Designing a minibinder for a bacterial peroxiredoxin

The target is a bacterial thioredoxin-dependent peroxiredoxin, an enzyme that reduces peroxides. Its binding site combines strands bearing aromatic and lysine side chains with nearby loops and short stretches of helix.

Target sequence: MTQPRVGDPIPPFEMQADDGSTVSSDGLLGRRYVVYFYPKDDTPGCTTQACSLRDNYRRLVATGVEIFGVSPDSVASHVKFREKYDLPYRLLADVGHQIADAFGTWVEKKFAGKTYKGVERTSFIIGPDGRIEHVLPRVKPVEHIDLLIERLAA

The starting minibinder, 81 residues long: GEPIDESLFVKKMYQRMHDALMEYIALLKSGNGDLPSEEVIREVFVDFVAEYKPGYSEEEVERRANQMLLVVLEGIRAYLQ

The predicted pose of the binder on its target:
Amino acid sequence: MTQPRVGDPIPPFEMQADDGSTVSSDGLLGRRYVVYFYPKDDTPGCTTQACSLRDNYRRLVATGVEIFGVSPDSVASHVKFREKYDLPYRLLADVGHQIADAFGTWVEKKFAGKTYKGVERTSFIIGPDGRIEHVLPRVKPVEHIDLLIERLAA
Amino acid sequence: GEPIDESLFVKKMYQRMHDALMEYIALLKSGNGDLPSEEVIREVFVDFVAEYKPGYSEEEVERRANQMLLVVLEGIRAYLQ
């Protein structure tokens, strides 16, 4: 799947969140939000990224956005990850990687000569009309928060 | 092809484990956060064993690959301490 571009309508989604709620693209119409795709709960890069969002959460919500993290991990895994690091935003379970694939973030990766599929760390800023305002592709965890705040302020 | 002798296989096995461990450590040091799962690492060793031991059953390949994985996981744990 090719990654949606700025100005495109998002692929429709409906995912279960760590708090038991259901979050859907239709239900988010009228709101500006961030969906960030990350590979796996409770791993060093994903923890760095999540904690930086937590530590800057007041600045993020001051822009009027909601924040959602998305990974193929289960709801149960997300509950543990959110509780362990006291994350102030919801995590969405994409267990079969279908939503990551629709957003073009389920990509080929390489390790030791072996190719495999996984989540490429990518953030989408989505406007109230359900269209993509910004894409942050292949984001390094330590750079994410500054890039995100910059794009939200634009 | 000609069967690989056991001493050459053992040398290649250690080299393969060393190279995988060093690549994993380089990913940790890079800070990009894109680390392969244990299953991906296991599959690297499954491919290796199957290539050099074509007479092994699937179970034997997987058993040897798991042994290699455990060695690499121990090396990762030692690095992180």

The binder meets the site with two helices and the loop between them. All structures and binding outcomes here come from computation, not measurement. Each design makes substitutions in the parent sequence, the best binder so far, and they carry forward only if the design scores above it.

The first design puts tyrosine in place of Pro36, a loop residue resting on the target's Phe111, and leucine in place of Tyr56, which has no stable target contact. Predicted binding is much weaker, with no reliable bound arrangement. Losing proline's rigidity may disturb the loop, though either substitution could be responsible.

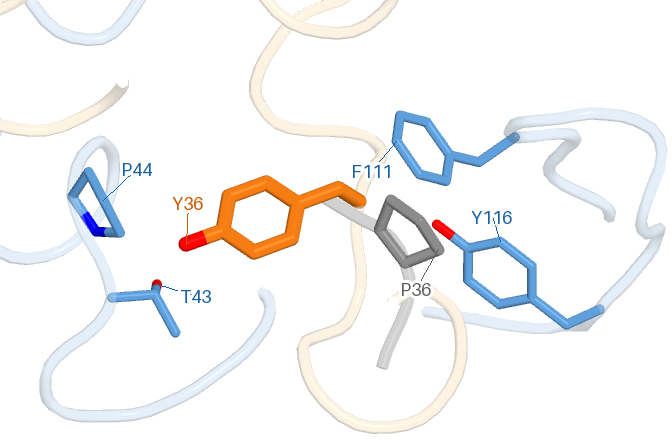
Tyrosine in place of Pro36 near target Pro44, Phe111 and Tyr116, with the old side chain gray, the new one orange and target residues blue. Each close-up shows one of several predicted models, with close polar atoms joined by dashes; the text goes by what most predictions agree on, which may be fewer bonds.

Next come histidine in place of Arg16, which hydrogen-bonds to the backbone of target Ala112, and methionine in place of Glu43, which lies against target Lys114. Predicted binding is essentially unchanged. Histidine only grazes Ala112, while methionine keeps the Lys114 contact, suggesting that neither original charge is essential.

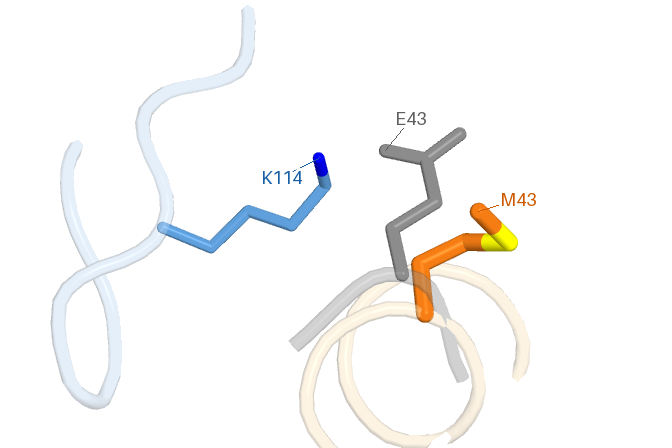
Methionine in place of Glu43, beside target Lys114.

Phenylalanine in place of Leu27 and glutamate in place of Val40 alter both helices, where the old residues touch target Phe111 and Tyr116, respectively. The modelled interface deteriorates sharply, and the binder cannot be placed with confidence. Crowding Phe111 or burying a charge against Tyr116 could each explain this.

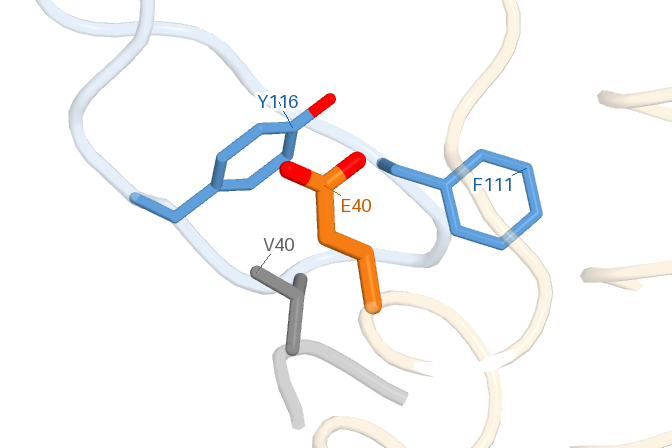
Glutamate in place of Val40, near target Phe111 and Tyr116.

Methionine in place of Arg16 changes a single first-helix residue, which hydrogen-bonds to target Ala112. The design scores about level with the parent sequence. Methionine makes little contact with Ala112, so arginine's hydrogen bond seems to contribute little overall.

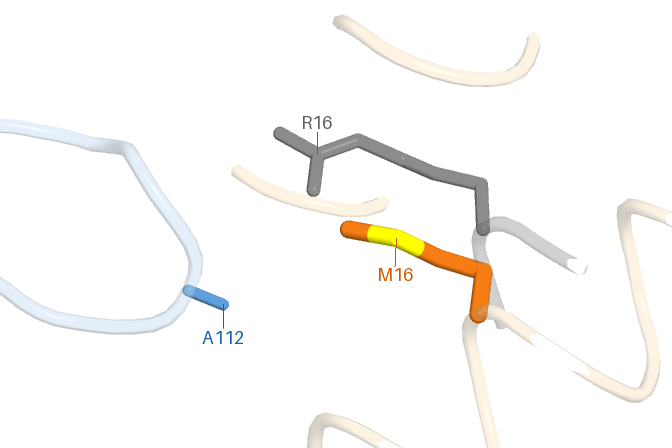
Methionine in place of Arg16, beside target Ala112.

On the second helix, glutamine in place of Glu43 neutralizes a side chain that leans on target Lys114. Predicted binding stays about the same. Glutamine holds that contact, and the binder's Val40 now also touches target Phe111. Position 43 appears to serve through packing more than through attraction between charges.

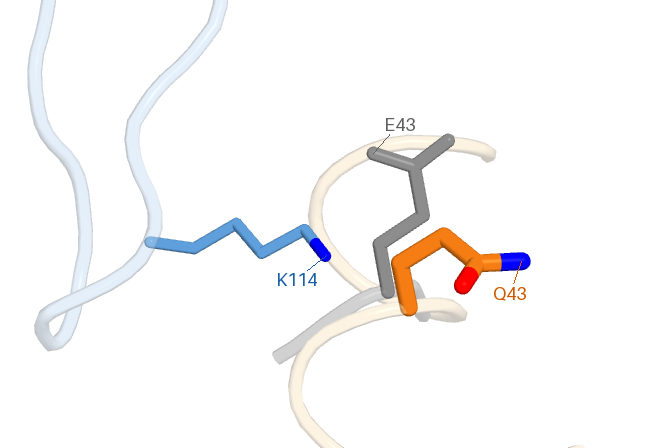
Glutamine in place of Glu43, next to target Lys114.

Lysine in place of Arg16 exchanges one basic residue for another at the backbone of target Ala112. Predicted binding is stronger, and this becomes the parent sequence. Lysine keeps both the hydrogen bond and the positive charge. Its smaller tip may fit more comfortably, but the contacts alone do not explain the gain.

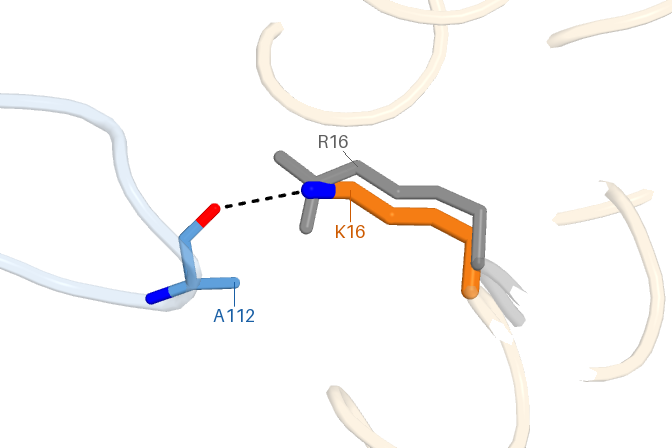
Lysine in place of Arg16, beside target Ala112.

The next design has isoleucine in place of Ala20, a first-helix residue against target Phe111, and aspartate in place of Gly31, a loop residue that just brushes target Lys140 and Pro141. It scores below the parent sequence. Isoleucine still meets Phe111, Asp31 makes a backbone hydrogen bond to target Arg121, and the binder's Glu23 settles against target Ala112. However, the binder's Lys16 loses its bond to Ala112, while its Ile41 and Glu43 leave target Phe111 and Lys114. A branched side chain in the helix or a less flexible loop could have nudged these contacts apart, and the two effects cannot be separated here.

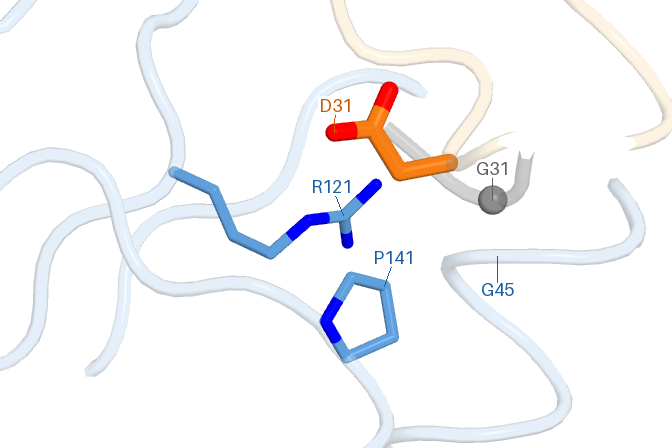
Aspartate in place of Gly31 near target Gly45, Arg121 and Pro141, with the old binder overlaid on the new pose.

Leucine in place of Glu23 replaces a first-helix residue that both lies against target Phe111 and hydrogen-bonds to the backbone of target Ala112. Predicted binding is reduced. Leucine touches both residues, but its hydrocarbon side chain cannot form a hydrogen bond. The added nonpolar contact apparently does not make up for the lost polar one.

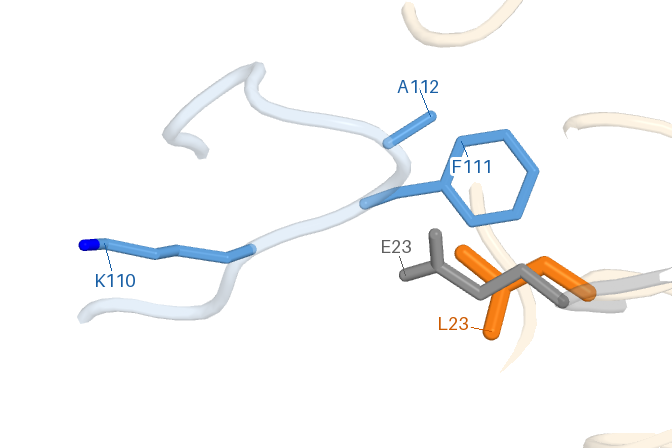
Leucine in place of Glu23, near target Lys110, Phe111 and Ala112.

Two neighbors on the second helix change together: arginine in place of Glu43, which touches target Lys114, and aspartate in place of Val44, which touches target Ala112 and Lys114. The design scores far below the parent sequence, and no dependable bound position emerges. Arginine may repel the lysine, while aspartate puts a charge where valine offered a nonpolar surface and also tends to destabilize helices. Either could account for the drop.

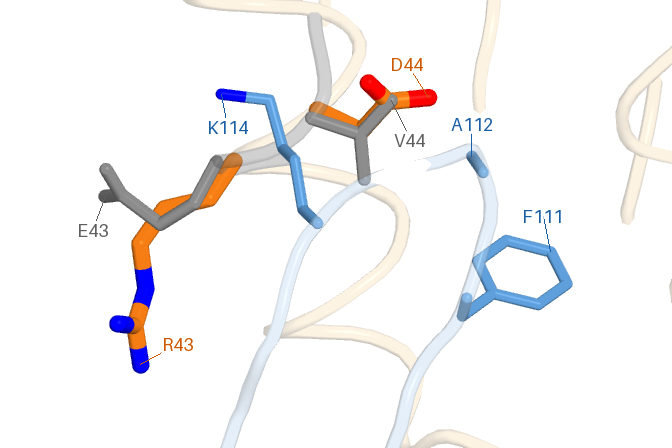
Aspartate in place of Val44 and arginine in place of Glu43, near target Phe111, Ala112 and Lys114.

Valine in place of Ile41 trims one carbon from a second-helix side chain in contact with target Phe111. The modelled interface holds steady. Valine still reaches the ring, so the extra carbon seems dispensable.

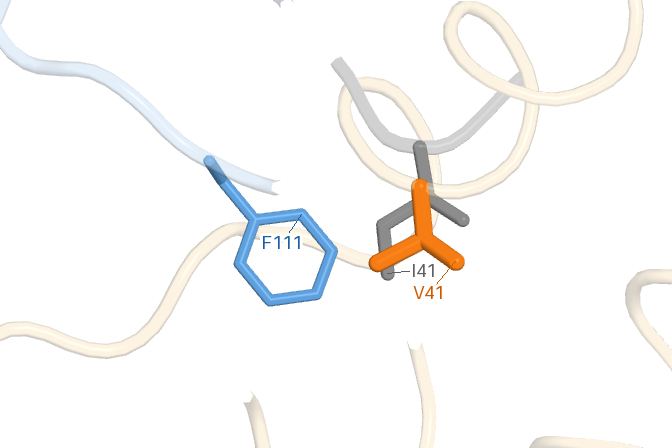
Valine in place of Ile41, beside target Phe111.

In the loop, glutamine goes in place of Gly33, whose backbone hydrogen-bonds to target Arg121, and tryptophan in place of Pro36, which rests on target Phe111. Predicted binding is much weaker, and the binder shifts on the target. Glutamine now touches target Pro141 instead of bonding to Arg121, and tryptophan lies on Phe111. The binder's Leu35 and Val40 pick up target Lys109 and Phe111, and its Glu39 forms a salt bridge with target Lys40. Yet in the first helix, Ala20 and Tyr24 lose Phe111, and Lys16 loses its bond to target Ala112. The bulkier loop probably pushes that helix out of position, at a cost the new contacts do not repay.

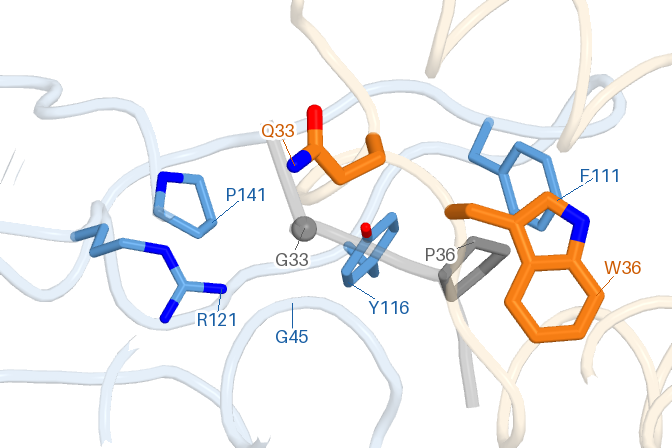
Glutamine in place of Gly33 and tryptophan in place of Pro36, near target Phe111, Tyr116, Arg121 and Pro141.

Phenylalanine in place of Tyr24 removes a hydroxyl from a ring that meets target Phe111, while serine in place of Glu43 shortens the side chain beside target Lys114. Predicted binding is about unchanged. Both contacts survive, and serine adds a hydrogen bond to Lys114. The ring is likely what matters at position 24, and position 43 again accepts a neutral residue.

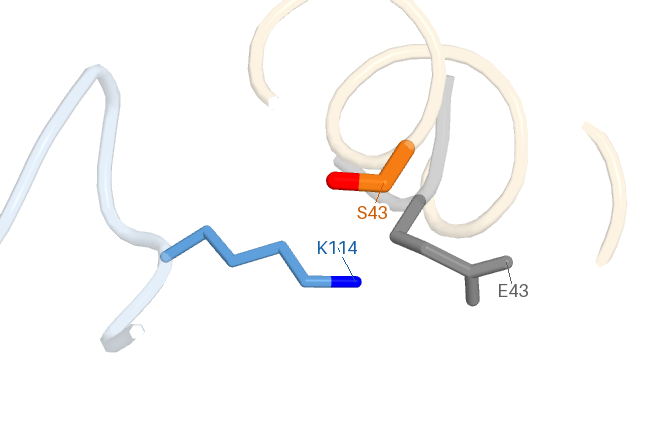
Serine in place of Glu43, beside target Lys114.

Another loop design puts serine in place of Asn32, which lightly touches target Arg121, Val139, Lys140 and Pro141, and glutamate in place of Leu35, which sits against target Pro44. The modelled interface improves greatly, and both substitutions join Lys16 in the parent sequence. Serine makes the same faint contacts as asparagine. Glutamate stays on Pro44 and adds a hydrogen bond to the backbone of target Gly45. Elsewhere, the binder's Ser37 gains contact with target Lys40, its Asp34 gives up packing and a salt bridge with target Lys109, and its Ile41 leaves target Phe111.

Gly45 lies near the start of a target helix, where exposed backbone NH groups generally welcome a negative charge. That makes glutamate a plausible source of the gain, although neither substitution is tested alone.

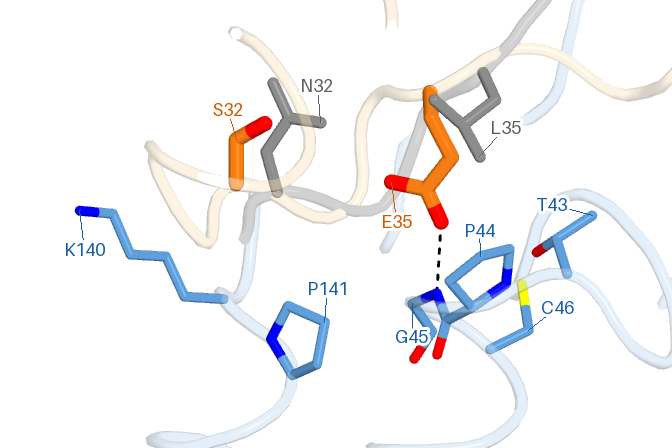
Serine in place of Asn32 and glutamate in place of Leu35, near target Pro44, Gly45, Cys46, Lys140 and Pro141.

Back on the first helix, leucine goes in place of both Lys16, which bonds to the backbone of target Ala112, and Ala20, which touches target Phe111. The design scores roughly even with the parent sequence and is not kept. Leu16 has no lasting target contact, while Leu20 reaches both Phe111 and Ala112. The extra packing may offset the lost hydrogen bond, or both changes may matter little.

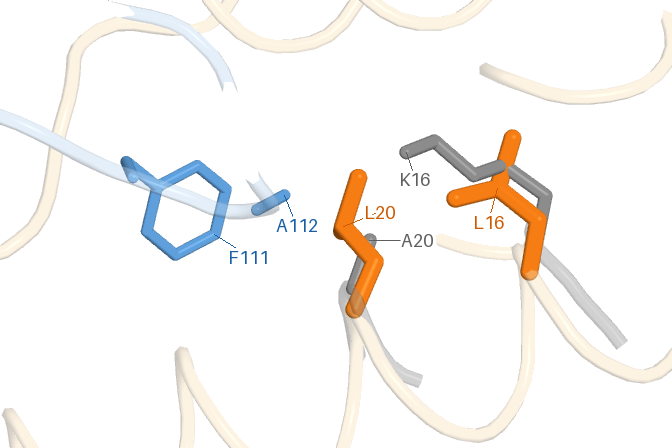
Leucine in place of both Ala20 and Lys16, near target Phe111 and Ala112.

Next are glutamate in place of Gly33, the loop's backbone link to target Arg121, and phenylalanine in place of Asp34, which now only skims target Tyr116. Predicted binding is greatly reduced. Glu33 keeps the link, adds a hydrogen bond to the Arg121 backbone, forms a salt bridge with target Lys109 and touches target Arg138, but it also lies close to the negative charge of target Glu120. Phenylalanine spreads over target Lys109, Lys110, Phe111 and Tyr116. The binder's Glu35 gains hydrogen bonds to target Thr43 and Cys46, while its Leu28 loses target Pro44. Charge repulsion or strain in a loop deprived of this glycine may outweigh all the added contacts.

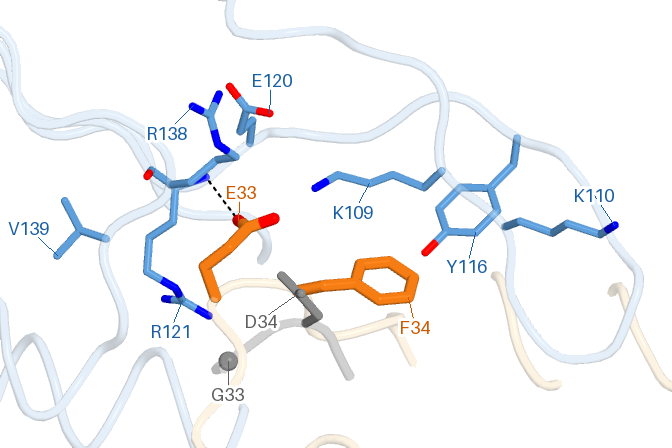
Glutamate in place of Gly33 and phenylalanine in place of Asp34, near target Lys109, Tyr116, Glu120, Arg121 and Arg138.

Histidine in place of Pro36 changes just the loop residue resting on target Phe111. The modelled interface deteriorates severely, leaving the binder's placement uncertain. Here the loss can be assigned to position 36 alone. Together with the tyrosine and tryptophan designs, it suggests that the loop needs proline's compact, rigid ring or has no room for an aromatic one.

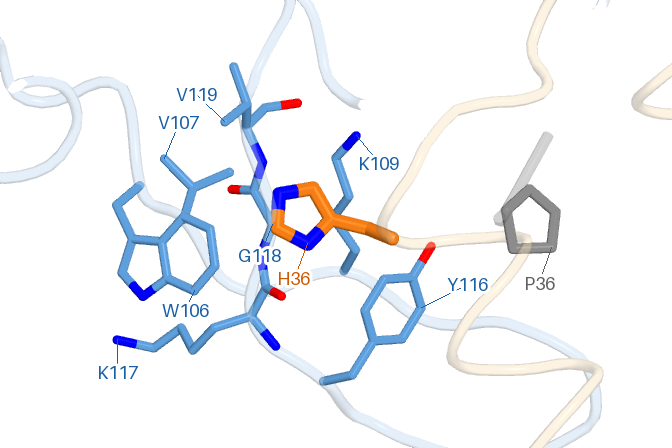
Histidine in place of Pro36, overlaid on the parent sequence's pose near target Trp106, Lys109 and Tyr116.

The best design overall has lysine in place of Arg16, serine in place of Asn32 and glutamate in place of Leu35. It scores far above the starting binder, and its interface is predicted with confidence.

Final sequence: GEPIDESLFVKKMYQKMHDALMEYIALLKSGSGDEPSEEVIREVFVDFVAEYKPGYSEEEVERRANQMLLVVLEGIRAYLQ

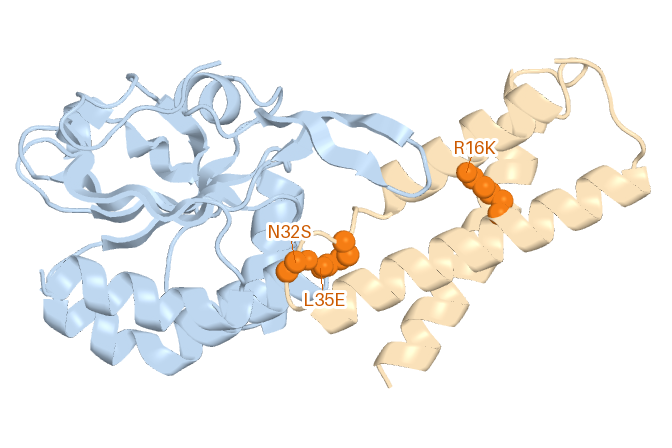
The whole final complex, with the target pale blue, the binder pale orange and the substituted Lys16, Ser32 and Glu35 side chains as orange spheres.

The predictions favor a binder that surrounds target Phe111 with Ala20, Glu23, Tyr24, Leu27 and Pro36, and offers the nonpolar Val40 and Val44 to target Tyr116, Ala112 and Lys114. Glutamate, with its hydrogen bond, is preferred to leucine at binder position 23, and lysine to arginine at 16. Position 24 accepts tyrosine or phenylalanine, 41 accepts isoleucine or valine, and 43 tolerates several neutral side chains, with the binder's Asp47 supplying a salt bridge to target Lys114.

In the binder's loop, the predictions favor glycine at 33, proline at 36, and the pairing of Ser32 with a Glu35 that reaches the backbone of target Gly45. The clearest thing to avoid is an aromatic residue at 36. Larger side chains at 33 and acidic ones at 40 or 44 also look unfavorable, although each appears only alongside another substitution.